The starting design is a 67-residue minibinder with four helices. It lies against strands and loops of its target, a bacterial propane monooxygenase coupling protein, mainly through helices 1 and 4.

Target: MTSTAPQGFSANHTSSNRCGVTLMNNQNGHVVADVMRGKDHVTVTDYPSMIRVDGERVLTFDFDEISKALGFDFDQADFEEIMSTHYGRMVHLDDRTMLFANPEDAAEYIDFDLTPVD

Starting design: SSNPDIEKFFFLFAQAEFMAFNGEKDIKKVKKIAKKAAKLAKSKEIREMFPDDAEVLKQMIKELEAQ

The two are predicted to dock like this:
Amino acid sequence: MTSTAPQGFSANHTSSNRCGVTLMNNQNGHVVADVMRGKDHVTVTDYPSMIRVDGERVLTFDFDEISKALGFDFDQADFEEIMSTHYGRMVHLDDRTMLFANPEDAAEYIDFDLTPVD
Amino acid sequence: SSNPDIEKFFFLFAQAEFMAFNGEKDIKKVKKIAKKAAKLAKSKEIREMFPDDAEVLKQMIKELEAQ
Repeated sequence: MTSTAPQGFSANHTSSNRCGVTLMNNQNGHVVADVMRGKDHVTVTDYPSMIRVDGERVLTFDFDEISKALGFDFDQADFEEIMSTHYGRMVHLDDRTMLFANPEDAAEYIDFDLTPVD
Repeated sequence: SSNPDIEKFFFLFAQAEFMAFNGEKDIKKVKKIAKKAAKLAKSKEIREMFPDDAEVLKQMIKELEAQ
């Protein structure tokens, strides 16, 4: 597939071995942060108006796990609503959103089923 | 403690990203906002706490300048 999207916008990578998101500090953002706070290699940091979730190599935001914590369905649209900025290569799947510090690690999740972004 | 420059940095960065991804026609306006965020990222505190975000923002500006 020939992509016309700028590499930097779609890939969002750095020279570090880390990835992360900035979440709104609303009810949903705090529940997501709490789900992530118990995971290995994940750091959650609270600021007055935002929450940071940073991880080594990969972050996985499992929608079933978040839905269970919320008590109602949480999907990709709900995640996009609370995410402000991110660094690392983001991959949107049906049941989760993943972030990879190294874009090459993301390839196995996106190479054979290419749908237009949006 | 709260650092308003951190919150201002992320507000401007998110605003520039939102405008760019939603097709803002005035590219100079998007670049101005992104560069204001980048100026804040030169502070020692932001560079040490959020080096990866600063790098992503630098990359975004480079791509906007290529347009």

On binder helix 1, Glu7 hydrogen-bonds to target Ser49, while Phe10, Phe13 and Phe21 rest on target Met50, Thr85 and Phe9, respectively. Binder Met49 and Phe50 meet target Tyr47. On binder helix 4, Asp53 forms a salt bridge with target Arg52, and Asp52 and Val56 lie against target Tyr87.

All structures here are predicted, and each outcome comes from comparing computed interfaces rather than from measurement. Each step edits the baseline, the best design so far.

Step 1. Binder Phe50, in a loop, lies against target Tyr47 and Arg52. Is the F50R variant predicted to bind more tightly than the baseline?

Result: No, far less tightly, with no reliable placement on the target. Arginine probably gives up aromatic packing while bringing a positive charge next to that of target Arg52.

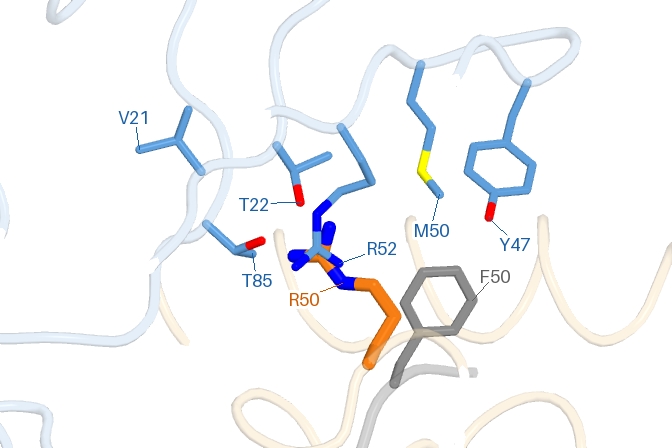
F50R overlaid on the earlier pose, with the old side chain gray, the new one orange and target residues, including Tyr47 and Arg52, blue. Each close-up shows one of several predicted models, with close polar atoms joined by dashes; the text follows the consensus of the predictions, so the two can differ.

Step 2. Binder Phe10 touches target Met50. On binder helix 4, Asp52 hydrogen-bonds to target Ser16, Glu63 touches target Gly8, and Glu55 has no regular partner. Would F10V/D52Q/E55N/E63N be expected to bind less well than the baseline?

Result: Yes, much less well, and its position becomes uncertain. Losing the ring at 10 or the charge at 52 could explain this, but the edits cannot be separated.

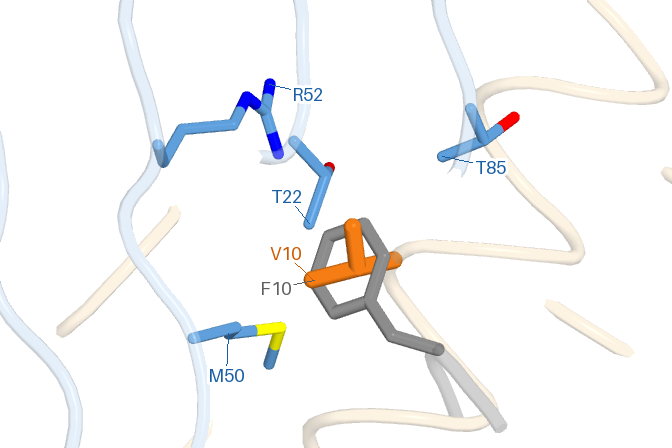
F10V beside target Thr22, Met50, Arg52 and Thr85.

Step 3. Binder Ala14, in helix 1, grazes target Ser84 and Thr85. After A14G, how well is this design predicted to bind?

Result: Probably better than before, so A14G is carried forward. Gly14 grazes the same pair. Binder Phe10 gains contacts with target Thr22 and Arg52, while binder Met49 stops packing against target Tyr47. Glycine usually destabilizes a helix, but removing the methyl group may let this one settle closer to the target strand.

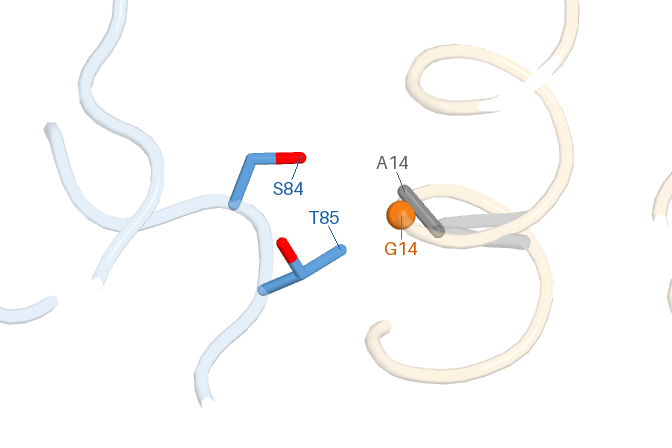
A14G opposite target Ser84 and Thr85.

Step 4. Binder Asn3, in the opening loop, makes no lasting contact. If the N3L variant were built, would it be expected to beat the baseline at binding?

Result: Probably not; they would be about even, and the edit is dropped. Leu3 reaches target Tyr47 and Pro48, but this added packing at the edge seems to count for little.

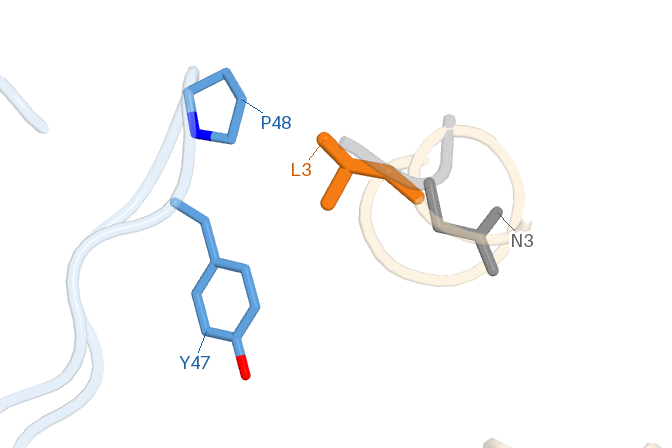
N3L near target Tyr47 and Pro48.

Step 5. Binder Phe50 touches target Tyr47 and Arg52, and binder Glu63 now meets target Phe9. Binder Phe21 and Glu55 lack steady partners. Is F21I/F50P/E55K/E63K predicted to bind more tightly than the baseline?

Result: No, far less tightly, and no dependable complex emerges. Loss of the ring at 50 would fit step 1, though the other edits may contribute.

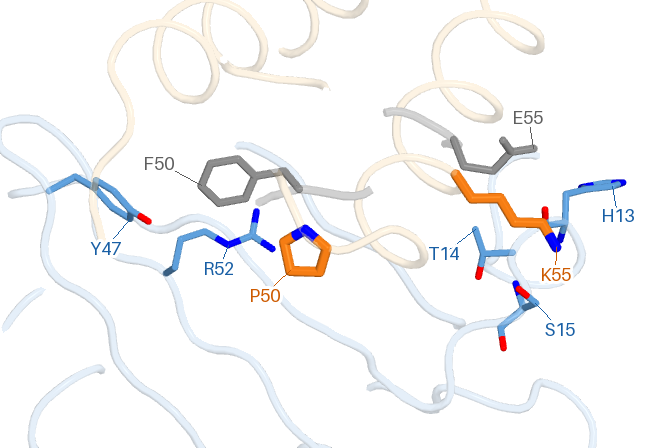
F50P and E55K on the earlier pose, with target His13, Thr14, Ser15, Tyr47 and Arg52.

Step 6. Binder Glu7 lies against target Pro48 and hydrogen-bonds to both the backbone and side chain of target Ser49. Would E7S be expected to bind less well than the baseline?

Result: Yes, far less well, with no clear docking position. Serine can form hydrogen bonds, but it is uncharged and probably too short to reach this target loop.

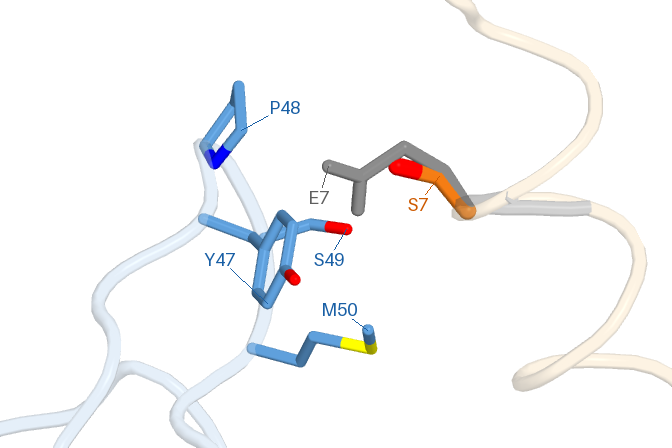
E7S on the earlier pose, beside target Pro48 and Ser49.

Step 7. Binder Phe10 contacts target Thr22, Met50 and Arg52, and binder Asp52 engages target Ser16 and Tyr87. Binder Gln59 brushes target Phe9, while binder Ala20 has no regular partner. After F10G/A20T/D52F/Q59S, how well is the design predicted to bind?

Result: Probably much less well than before, and its placement is unresolved. Removing the whole side chain at 10 plausibly leaves a cavity, although this step cannot assign blame.

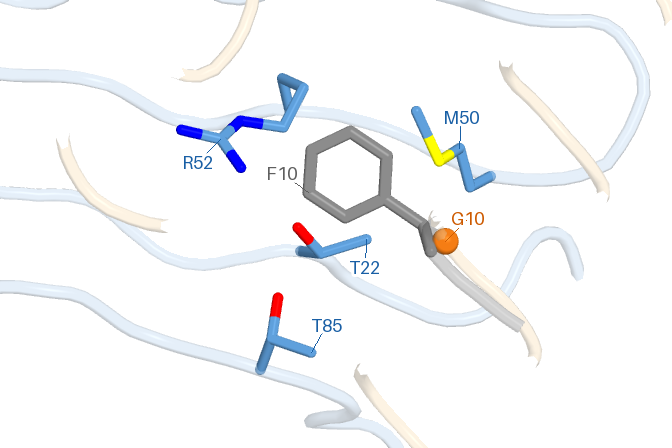
F10G on the earlier pose, among target Thr22, Met50, Arg52 and Thr85.

Step 8. Binder Asp52 hydrogen-bonds to target Ser16 and leans on target Tyr87. If D52F were built alone, would it be expected to outbind the baseline?

Result: Probably not; it would fall short. Phe52 touches target Ser16, Arg18 and Tyr87, but that packing apparently cannot replace the hydrogen bond. The drop is smaller than in step 7, suggesting that other edits there also hurt.

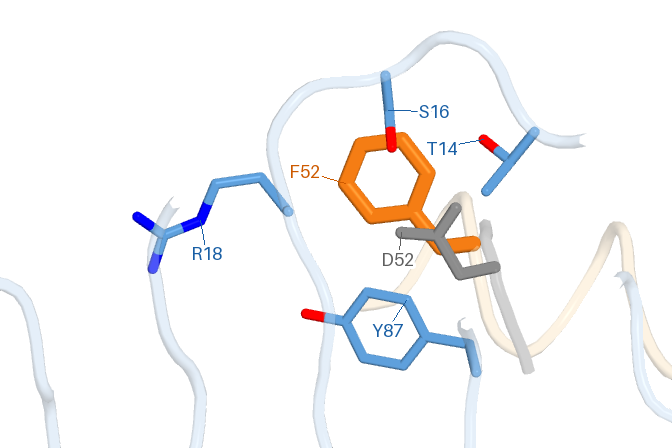
D52F with target Thr14, Ser16, Arg18 and Tyr87.

Step 9. Binder Phe10 and Asp53 both engage target Arg52, through packing and a salt bridge. Binder Gln59 skims target Phe9, and binder Ala20 holds no contact. Is F10Q/A20K/D53E/Q59E predicted to bind more tightly than the baseline?

Result: No, far less tightly, without a trustworthy bound arrangement. A polar residue at 10 may spoil the packing, or the longer acid at 53 may misalign the salt bridge; neither is tested alone.

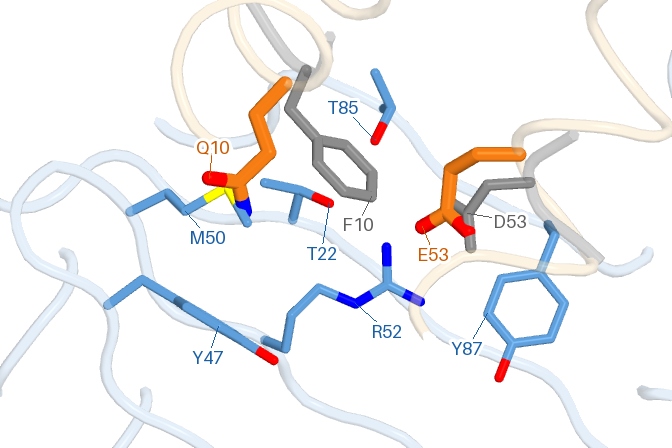
F10Q and D53E on the earlier pose, near target Met50, Arg52 and Tyr87.

Step 10. Binder Ile6, in helix 1, only brushes target Met50. Would I6A be expected to bind less well than the baseline?

Result: Yes, much less well, and the binder cannot be placed reliably. So light a contact does not explain so large a loss.

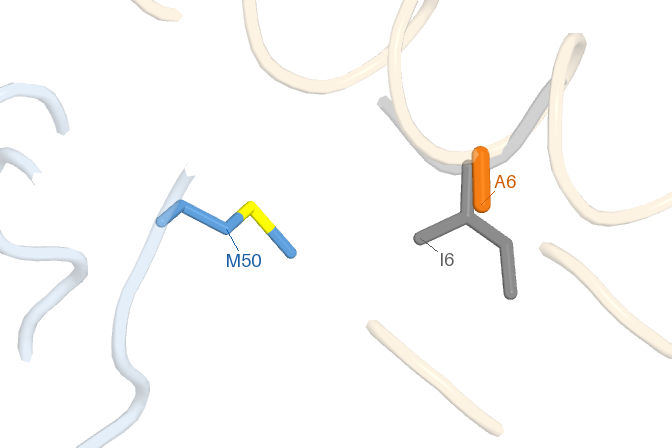
I6A on the earlier pose, next to target Met50.

Step 11. Binder Glu17, in helix 1, makes glancing contact with target Ser84 and His86. After E17N, how well is the design predicted to bind?

Result: Probably better than before, and E17N joins A14G in the baseline. Asn17 hydrogen-bonds to the backbone of target Ser84, which a short, neutral amide may suit better than a long acid. Binder Asp52 also gains a contact with target Thr14 and a hydrogen bond to target Ser15, while binder Phe10 loses target Thr22.

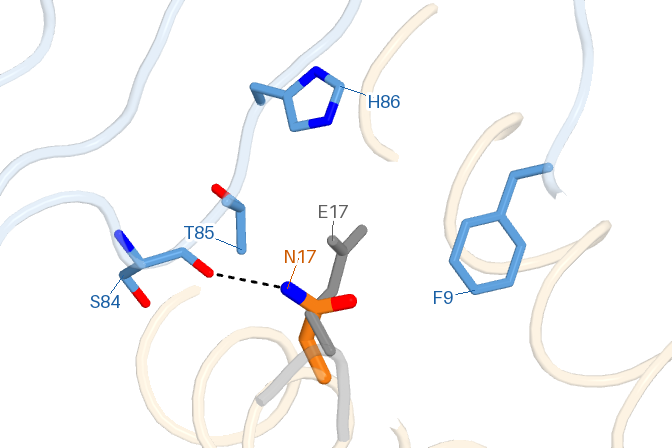
E17N with target Phe9, Ser84, Thr85 and His86.

Step 12. Binder Phe21 now touches target Ala5, and binder Met49, in helix 3, grazes target Tyr47. Binder Ala20 and Ile33, the latter in helix 2, have no consistent partners. If A20L/F21N/I33T/M49K were built, would it be expected to beat the baseline at binding?

Result: Most likely, yes, and all four edits are kept. None of the new side chains holds a steady target contact. Binder Phe10 regains target Thr22, and binder Asp52 loses target Thr14. These shifts do not clearly explain the gain, and no single edit can be credited.

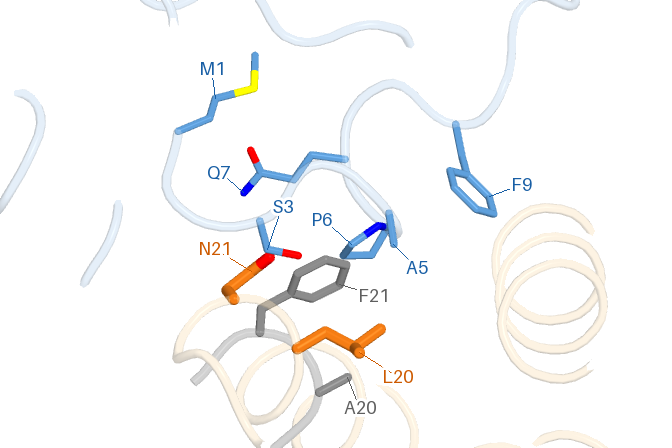
F21N and A20L with target residues including Ala5, Pro6 and Phe9.

Step 13. Binder Gly14 sits just within reach of target Ser84 and Thr85. Is G14D predicted to bind more tightly than the baseline?

Result: No, far less tightly. Asp14 hydrogen-bonds to target Ser84, but the binder shifts: its Asn17 loses the backbone bond, and its Phe10 loses target Thr22 and Arg52. The new side chain seems to push the helix out of position.

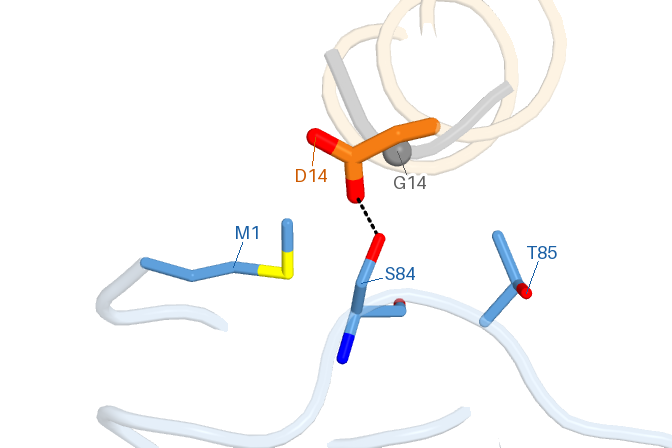
G14D with target Met1, Ser84 and Thr85.

Step 14. Binder Asn17 hydrogen-bonds to the backbone of target Ser84. Would N17P be expected to bind less well than the baseline?

Result: Yes, far less well, leaving the docking uncertain. Proline cannot supply that hydrogen bond and probably distorts helix 1 as well.

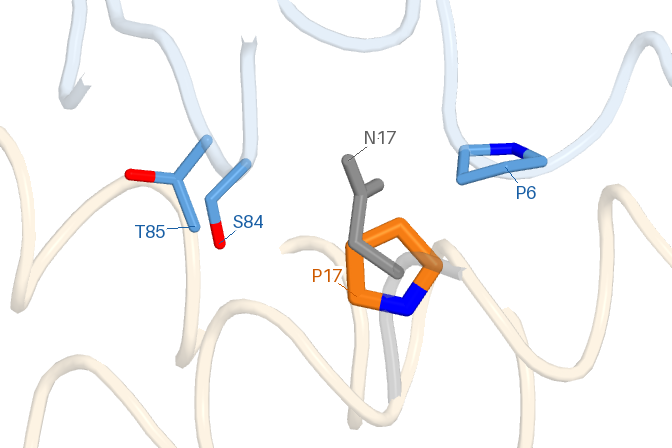
N17P on the earlier pose, near target Pro6, Ser84 and Thr85.

Step 15. Binder Ile6 now lightly touches target Tyr47 and Met50. After I6W, how well is the design predicted to bind?

Result: Probably much less well than before, with no settled position. Since both smaller alanine and larger tryptophan fare badly, isoleucine may provide a particular fit, perhaps within the binder's own fold.

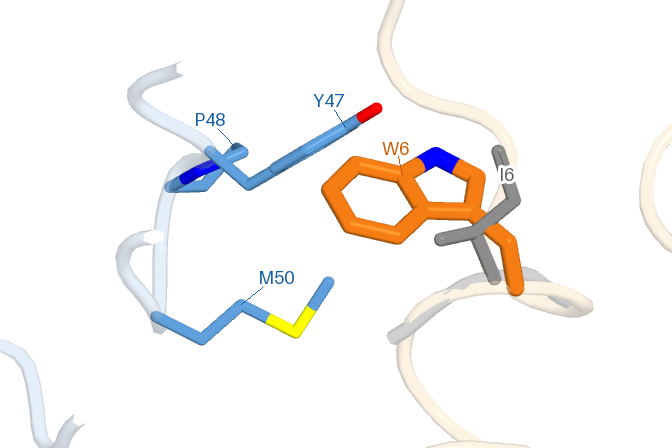
I6W on the earlier pose, beside target Tyr47, Pro48 and Met50.

Step 16. Binder Gly14 skims target Ser84 and Thr85. If G14Y were built, would it be expected to outbind the baseline?

Result: Probably not; it would fall far short. Tyr14 rests on target Ser84, but binder Phe10 loses target Arg52, and binder Asp52 loses its hydrogen bonds to target Ser15. As with aspartate, added bulk here appears to cost more useful contacts elsewhere.

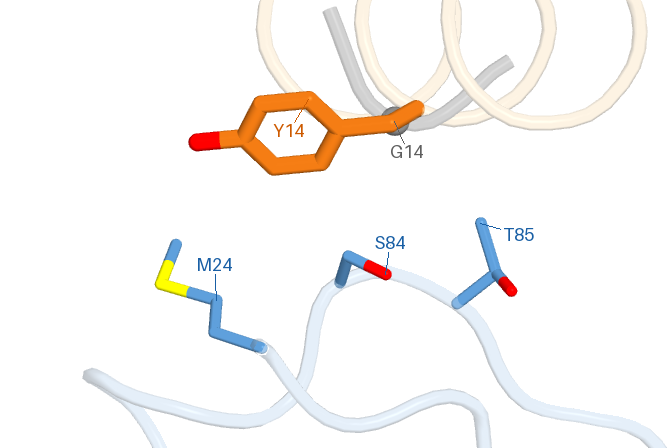
G14Y with target Met24, Ser84 and Thr85.

Step 17. Binder Ser2 grazes target Pro48, and binder Glu7 hydrogen-bonds to target Ser49. Binder Phe50 and Glu63 lie against target Arg52 and Phe9, respectively. Is S2L/E7V/F50I/E63V predicted to bind more tightly than the baseline?

Result: No, far less tightly, and no convincing complex forms. Valine cannot make the glutamate's hydrogen bonds at 7, a likely cost given step 6, but the other edits may share the blame.

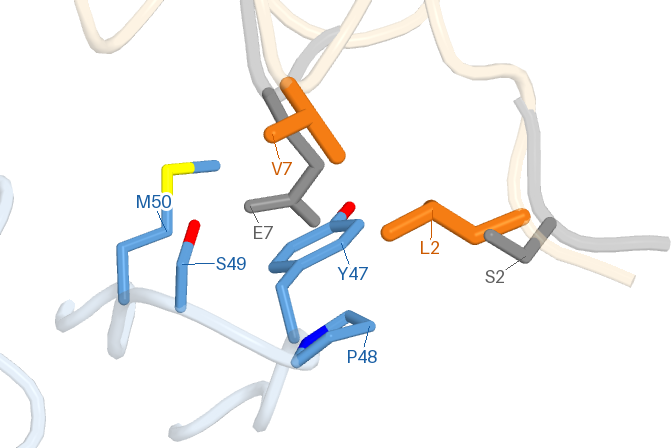
E7V and S2L on the earlier pose, near target Tyr47, Pro48, Ser49 and Met50.

Step 18. Binder Asp53 pairs with target Arg52, while binder Leu20, Asn21 and Lys49 make no lasting contacts. Would L20V/N21E/K49P/D53E be expected to bind less well than the baseline?

Result: Yes, much less well, with its placement in doubt. Proline may disturb helix 3, and glutamate at 53 may fit the salt bridge poorly. As in step 9, the effect of D53E is not isolated.

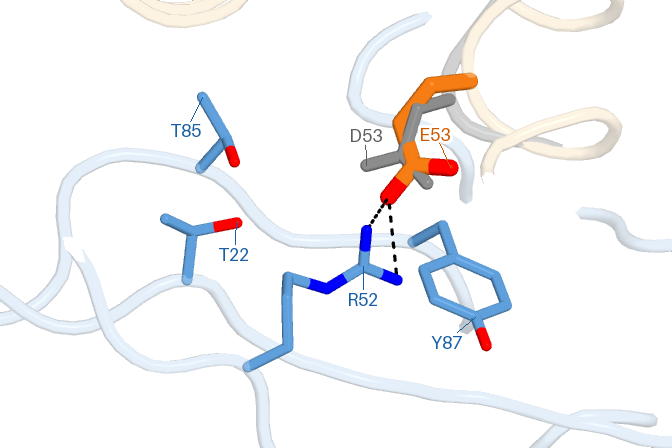
D53E with target Thr22, Arg52, Thr85 and Tyr87.

The best design in the series carries A14G/E17N/A20L/F21N/I33T/M49K and is predicted to bind far better than the start.

Final design: SSNPDIEKFFFLFGQANFMLNNGEKDIKKVKKTAKKAAKLAKSKEIREKFPDDAEVLKQMIKELEAQ

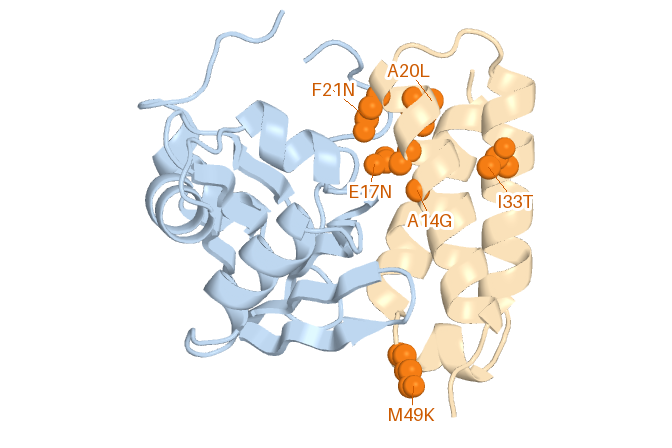
The final complex, with the target pale blue, the binder pale orange and side chains that differ from the start as orange spheres.

Against this target, the predictions favor a close-fitting helix 1 that combines aromatic packing with well-placed hydrogen bonds. Binder Glu7 supplies a long acid for target Ser49, Phe10 covers target Thr22, Met50 and Arg52, and Asn17 offers a short amide to the backbone of target Ser84. Among the residues tried, glycine does best at binder position 14 and isoleucine at 6, although both scarcely contact the target.

Further along the binder, they favor an aromatic ring at 50 and aspartate at 53 around target Arg52, plus aspartate at 52 to hydrogen-bond with target Ser15 and Ser16. The case for binder Phe10 and Asp53 rests on contacts and combined edits only. Binder Phe13, Val56 and Glu63 add packing against target Thr85, Tyr87 and Phe9, respectively, but their individual worth is untested.

The predictions disfavor bulk at binder position 14, a short side chain at 7, proline at 17, arginine at 50, and trading the hydrogen bonds at 52 for hydrophobic contact.